User: What surface of the chaperonin-like RbcX protein from flowering plants does this minibinder cover?

Target: MLLECLIFFFENPLACFDLQEIMNYFTYKATNTVLYQLYEMNPPAYTWLYNYLVDNDTKEGIHFLRALTKERQDLAERVMVTRLHLYGRWIKKCDHTKMYEMISNENLELMRERLIETVVWPSDDMNTTGKQD

Starting binder: MTPEELLAAARRMPRPTYEEVGRLAIAAGREARSWSSDELEQAAEAFRILFSRAIEAEQDPDVDPDDAERAEMVAFVSIGMLERLLAQQ

Modelled complex:
């Protein structure tokens, strides 16, 4: 119950949250990653992006990226590539074993149900198949 | 769990772990749709505290940075969910 919910959550947290909020998180992390890269490699671009983020919130999701693209397409493209990379690393860290086991167990349950339905058990109520059509 | 209890719990966690933030997020998610605007705002404030502290924890050498980043993510998405519900009020 609660323990099982916590175990499922921590093994695959992406399954428990709204997809748009997860995308906004990776946009937030990617934007910060690009900002930190610029600090050492391109200080004028760092200053521009830092000041841009004061008034432009990554939580706006696609609206944030659309606006950034219009202002600085080069930085927006770095954020877009970076957020895919960060998501890819996160997916590799997730334990997918639990979801695989859930799918497998459901398949086995359906197969067992079909097998039981094709065998008439002596203790079952007789004639249900004939009368139910 | 009430939003007041969420806020009190958050204030007691100077270095919130992934497990701790996850437990609070699950508790909030079970009840958030029934909360008033004031209750939603109070719960969102709890996760804002946790979010800020998770970011600080990433810099703490005694904290596993992967755990702190996971805590940060859970707090972030929890705030987003609560703010979206609040906007629907």

Reply: It covers a mostly helical face. Binder helix 2 meets the target's Leu6, Phe9 and Phe10, while helix 4 crosses Phe17, Ile22, Tyr25, Tyr28 and Trp90. Target Asp18, Glu21 and Lys29 provide salt bridges. Every structure and outcome here is computed, with no binding measurements behind it.

User: What does G29Y/V74Y do?

Reply: It gives a predicted gain and becomes the parent. Binder position 29, in helix 2, goes from no steady contact to packing against target Cys16. In helix 4, Tyr74 touches target Pro13 and Phe17, where valine touched Phe9 and Phe17. The rings plausibly cover more nonpolar surface, but the pose also shifts, and neither substitution is tested alone.

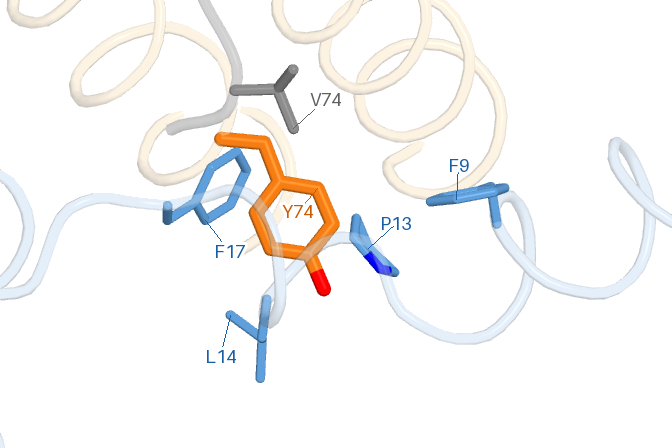
V74Y near target Phe9, Pro13 and Phe17, with the old side chain gray, the new one orange and target residues blue. Throughout, dashed lines are the polar contacts of just the one model drawn; the text counts only contacts that most of the models share.

User: And Y74R/F76R?

Reply: The predicted loss is large. In the parent, binder Tyr74 lies against target Pro13 and Phe17, and Phe76 against Asn24, Tyr25, Tyr28 and Lys59. With two arginines, no reliable binding arrangement emerges, perhaps because flexible, charged chains replace both rings.

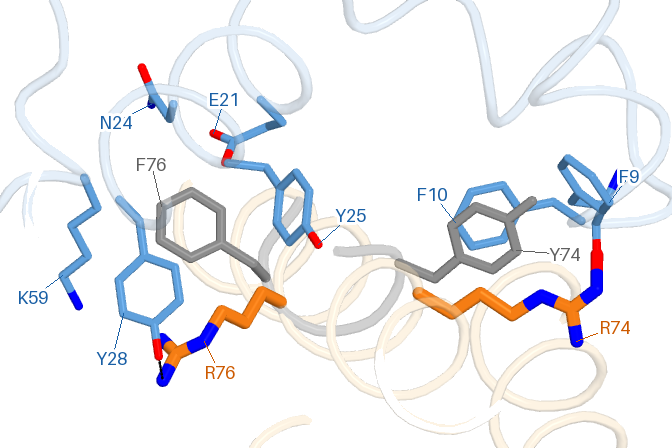
Y74R/F76R with target Phe9, Phe10, Tyr25, Tyr28 and Lys59.

User: How does R30N/E72D fare?

Reply: It is predicted to be strongly deleterious. Neither residue at binder position 30 touches the target steadily. Asp72 keeps glutamate's salt bridge to target Lys29 and hydrogen bond to Tyr25, but loses the Tyr28 hydrogen bond and the packing against Tyr25. Reach may therefore matter alongside charge.

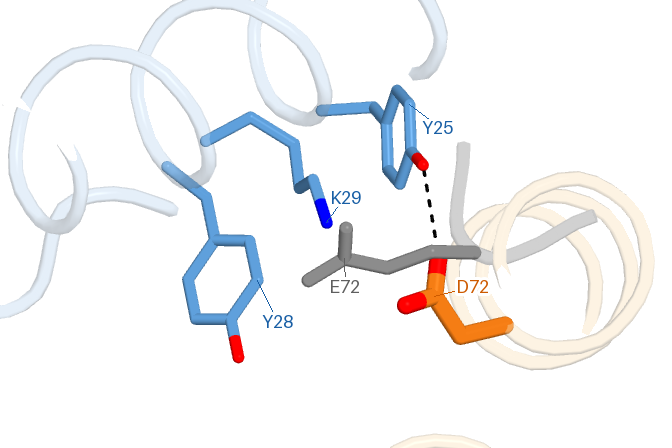
E72D beside target Tyr25, Tyr28 and Lys29.

User: What about M73I/M81K?

Reply: A large predicted loss follows. Binder Met73 nestles among target Ile22, Tyr25 and Trp90, and Met81 only grazes Glu21. The candidate cannot be placed with confidence, so the cause is uncertain, though branched isoleucine may fit poorly where methionine bends.

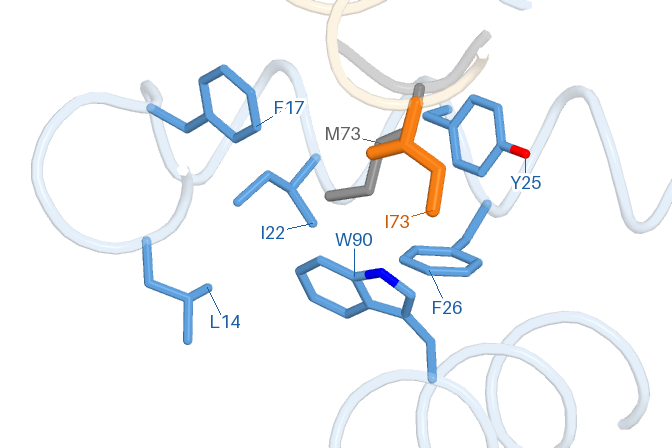
M73I among target Ile22, Tyr25 and Trp90.

User: What happens with Y74E/F76M?

Reply: This pair is predicted to be highly deleterious, and its pose is unresolved. Glutamate would put a charge by the target's nonpolar Pro13 and Phe17, while methionine offers Tyr25 and Tyr28 no ring. Either could contribute.

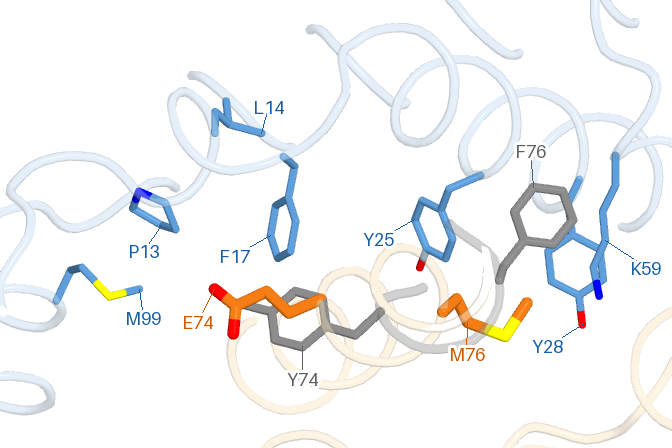
Y74E/F76M with target Pro13, Phe17, Tyr25 and Tyr28.

User: And F76L/R84H?

Reply: The result is a large predicted loss, with no dependable pose. Leucine is hydrophobic but lacks the broad face that binder Phe76 presents to the target's tyrosines. Histidine, shorter and mostly neutral, is unlikely to reproduce binder Arg84's salt bridge with target Glu21.

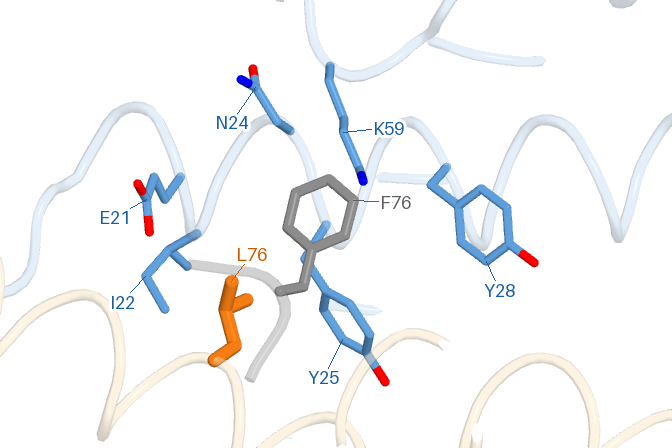
F76L near target Asn24, Tyr25, Tyr28 and Lys59.

User: What does E19V/F76S do?

Reply: It is predicted to be severely deleterious, leaving the binder's placement uncertain. Binder Glu19, in helix 2, only brushes target Phe10, so the likelier cause is small, polar serine vacating the space Phe76 fills. The pairing leaves that unproven.

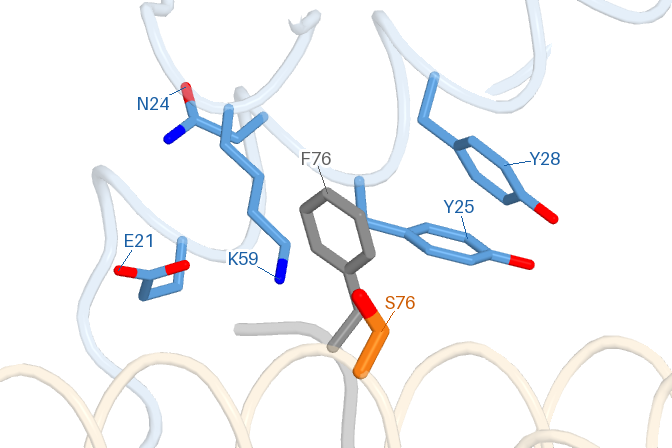
F76S near target Tyr25, Tyr28 and Lys59.

User: How about I26F/M73F?

Reply: This is a predicted gain, and the candidate becomes the parent. In helix 2, Ile26 touched target Phe9, Phe10, Pro13 and Cys16, whereas Phe26 lies along Leu2, Cys5, Leu6 and Phe9. Binder Phe73 keeps methionine's partners, Ile22, Tyr25 and Trp90, and adds Pro13. Both rings appear to suit these hydrophobic patches, though their contributions cannot be separated.

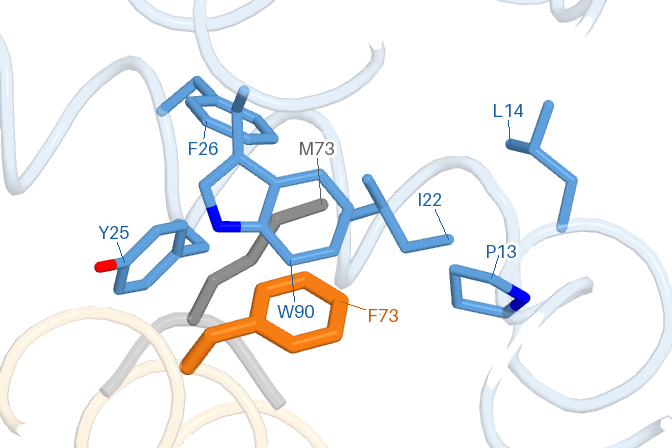
M73F among target Pro13, Ile22, Tyr25 and Trp90.

User: And F26I/R70N?

Reply: The predicted loss is large. Binder Ile26 retains target Leu6 and Phe9 but no longer reaches Leu2 or Cys5. In helix 4, Arg70 packed against target Trp90 and hydrogen-bonded to its backbone, whereas asparagine hardly meets it. Shorter side chains seem to loosen both ends of the site.

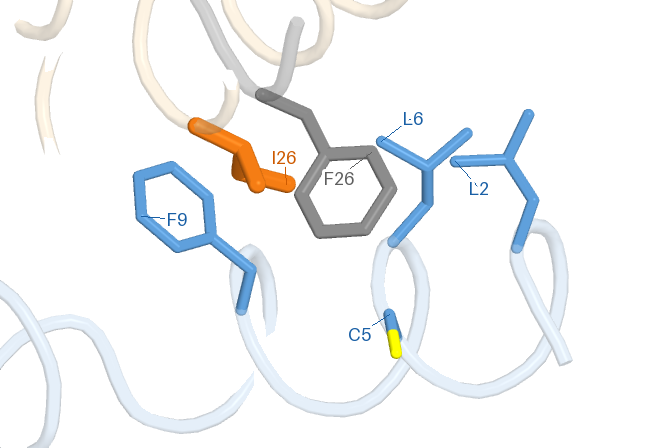
F26I beside target Leu2, Cys5, Leu6 and Phe9.

User: What comes of E19A/F51W?

Reply: It is predicted to be neutral, so the parent stays. Binder position 19 skims target Phe10 either way. In helix 3, Trp51 keeps phenylalanine's packing against target Tyr28 and adds a hydrogen bond to it, while binder Glu69 stops packing against Lys29. The extra bond brings no evident net benefit.

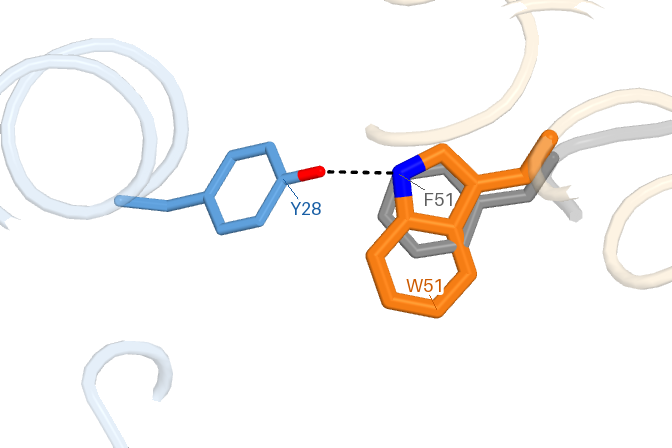
F51W next to target Tyr28.

User: What about R30D/Y74D?

Reply: This candidate is predicted to be strongly deleterious and has no credible pose. Binder Arg30 has only marginal contact with target Leu2. Tyr74, however, now rests against target Phe9, Phe10 and Phe17 and hydrogen-bonds to the backbone of the first two. Short, charged aspartate probably cannot fill both roles.

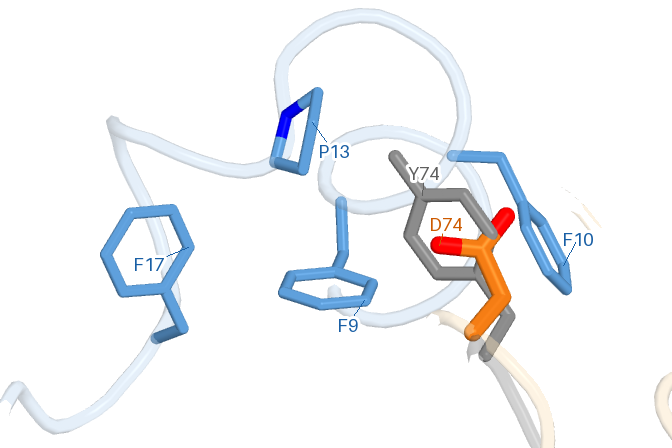
Y74D near target Phe9, Phe10 and Phe17.

User: How does A25L/Y29F fare?

Reply: It brings a large predicted loss. Binder Leu25 keeps alanine's contact with target Phe9 and adds Phe17, but Phe29 loses tyrosine's hold on Phe9 and Cys16. Binder Phe26 also leaves Phe9. Leucine may crowd its neighbours, or the tyrosine hydroxyl may matter; the contacts do not settle which.

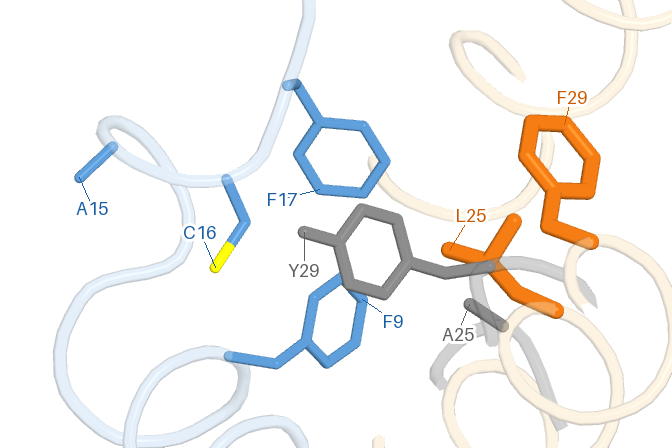
A25L/Y29F with target Phe9, Cys16 and Phe17.

User: And Y74I/F76R?

Reply: It is predicted to be deleterious. Binder Ile74 loses tyrosine's backbone hydrogen bonds and only grazes target Pro13 and Phe17. Arg76 still packs against target Tyr25 and Tyr28 and hydrogen-bonds to Thr58, but gives up Asn24 and Lys59. Arginine at 76 is thus compatible with a defined pose, at least in this background.

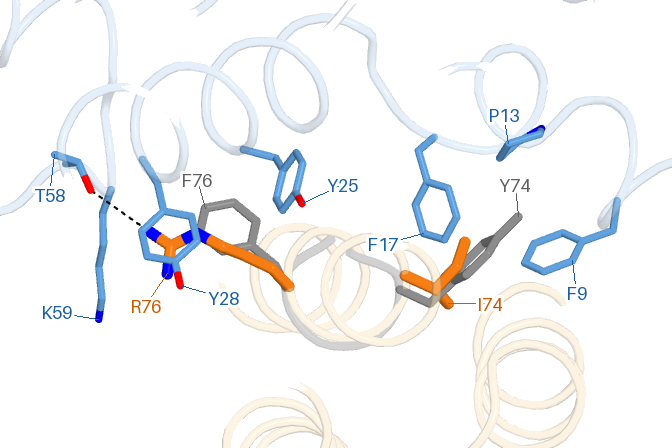
Y74I/F76R with target Pro13, Phe17, Tyr25, Tyr28 and Thr58.

User: What does Y29G/R70E do?

Reply: A large loss is predicted. Glycine removes binder Tyr29's packing against target Phe9 and Cys16. Binder Glu70 hydrogen-bonds to target Trp90 but lacks arginine's packing there. The pose shifts and binder Phe26 leaves Leu2 and Cys5, suggesting that these contacts support one another.

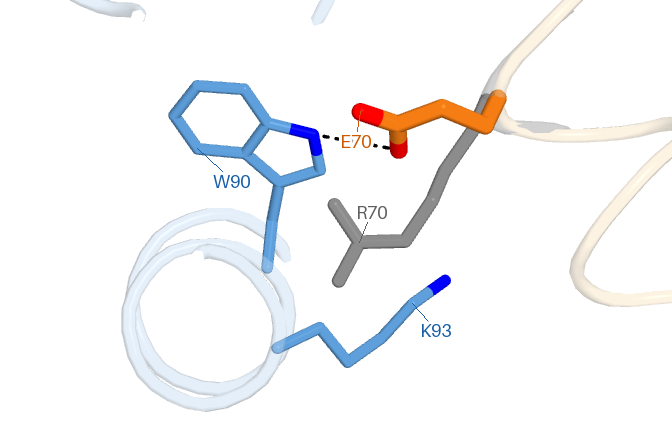
R70E near target Trp90 and Lys93.

User: How about T2S/V77L?

Reply: It is predicted to be beneficial and becomes the parent. Binder position 2, in a loop, has no steady target contact before or after. Leu77, in helix 4, touches the same target residues as valine: Phe17, Glu21 and Ile22. Elsewhere, binder Arg23 gains Phe10 and Phe73 loses Ile22. Leucine may fill the space better, but the contacts alone do not explain the gain.

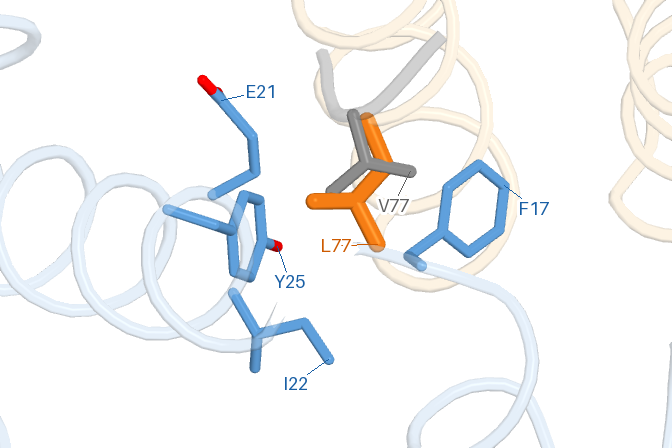
V77L among target Phe17, Glu21 and Ile22.

User: And Y18G/I79T?

Reply: The prediction is no appreciable change, and the parent is kept. Glycine removes binder Tyr18's packing against target Phe10, while position 79 stays at the fringe of target Lys59. Both positions appear peripheral.

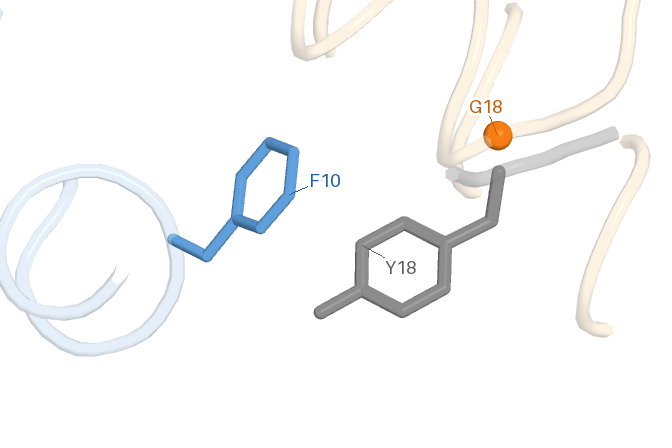
Y18G beside target Phe10.

User: Which design is best overall?

Reply: The one carrying T2S/I26F/G29Y/M73F/V74Y/V77L, which shows a large predicted gain over the start and a confidently modelled interface.

Final binder: MSPEELLAAARRMPRPTYEEVGRLAFAAYREARSWSSDELEQAAEAFRILFSRAIEAEQDPDVDPDDAERAEFYAFLSIGMLERLLAQQ

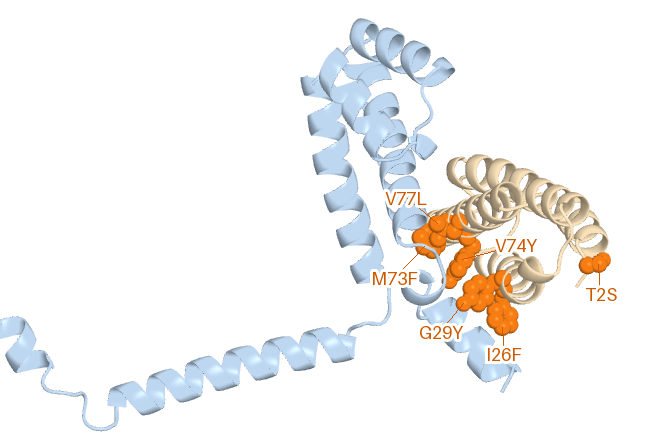
The final complex, with the target pale blue, the binder pale orange and side chains that differ from the start as orange spheres.

User: What does this target want from a binder?

Reply: The predictions favor broad hydrophobic and aromatic coverage from two helices, although paired substitutions make each position's role an inference. On binder helix 2, they favor Phe26 against target Leu2, Cys5, Leu6 and Phe9, and Tyr29 against Phe9 and Cys16, with small Ala25 nearby.

On helix 4, they favor Phe73 against target Pro13, Tyr25 and Trp90, and Tyr74, which combines aromatic packing with hydrogen bonds to the backbone of Phe9 and Phe10. Binder Phe76 suits the target's Tyr25 and Tyr28, and Leu77 suits Phe17 and Ile22. Long polar side chains complete the interface, notably binder Glu72 reaching target Tyr28 and Lys29, and Arg84 pairing with Asp18.

Binder positions 18, 19, 51 and 79 tolerate the substitutions tried. The predictions disfavor candidates that put a charge at 74, remove the ring at 26, 29 or 76, place isoleucine at 73, or shorten Arg70 or Glu72.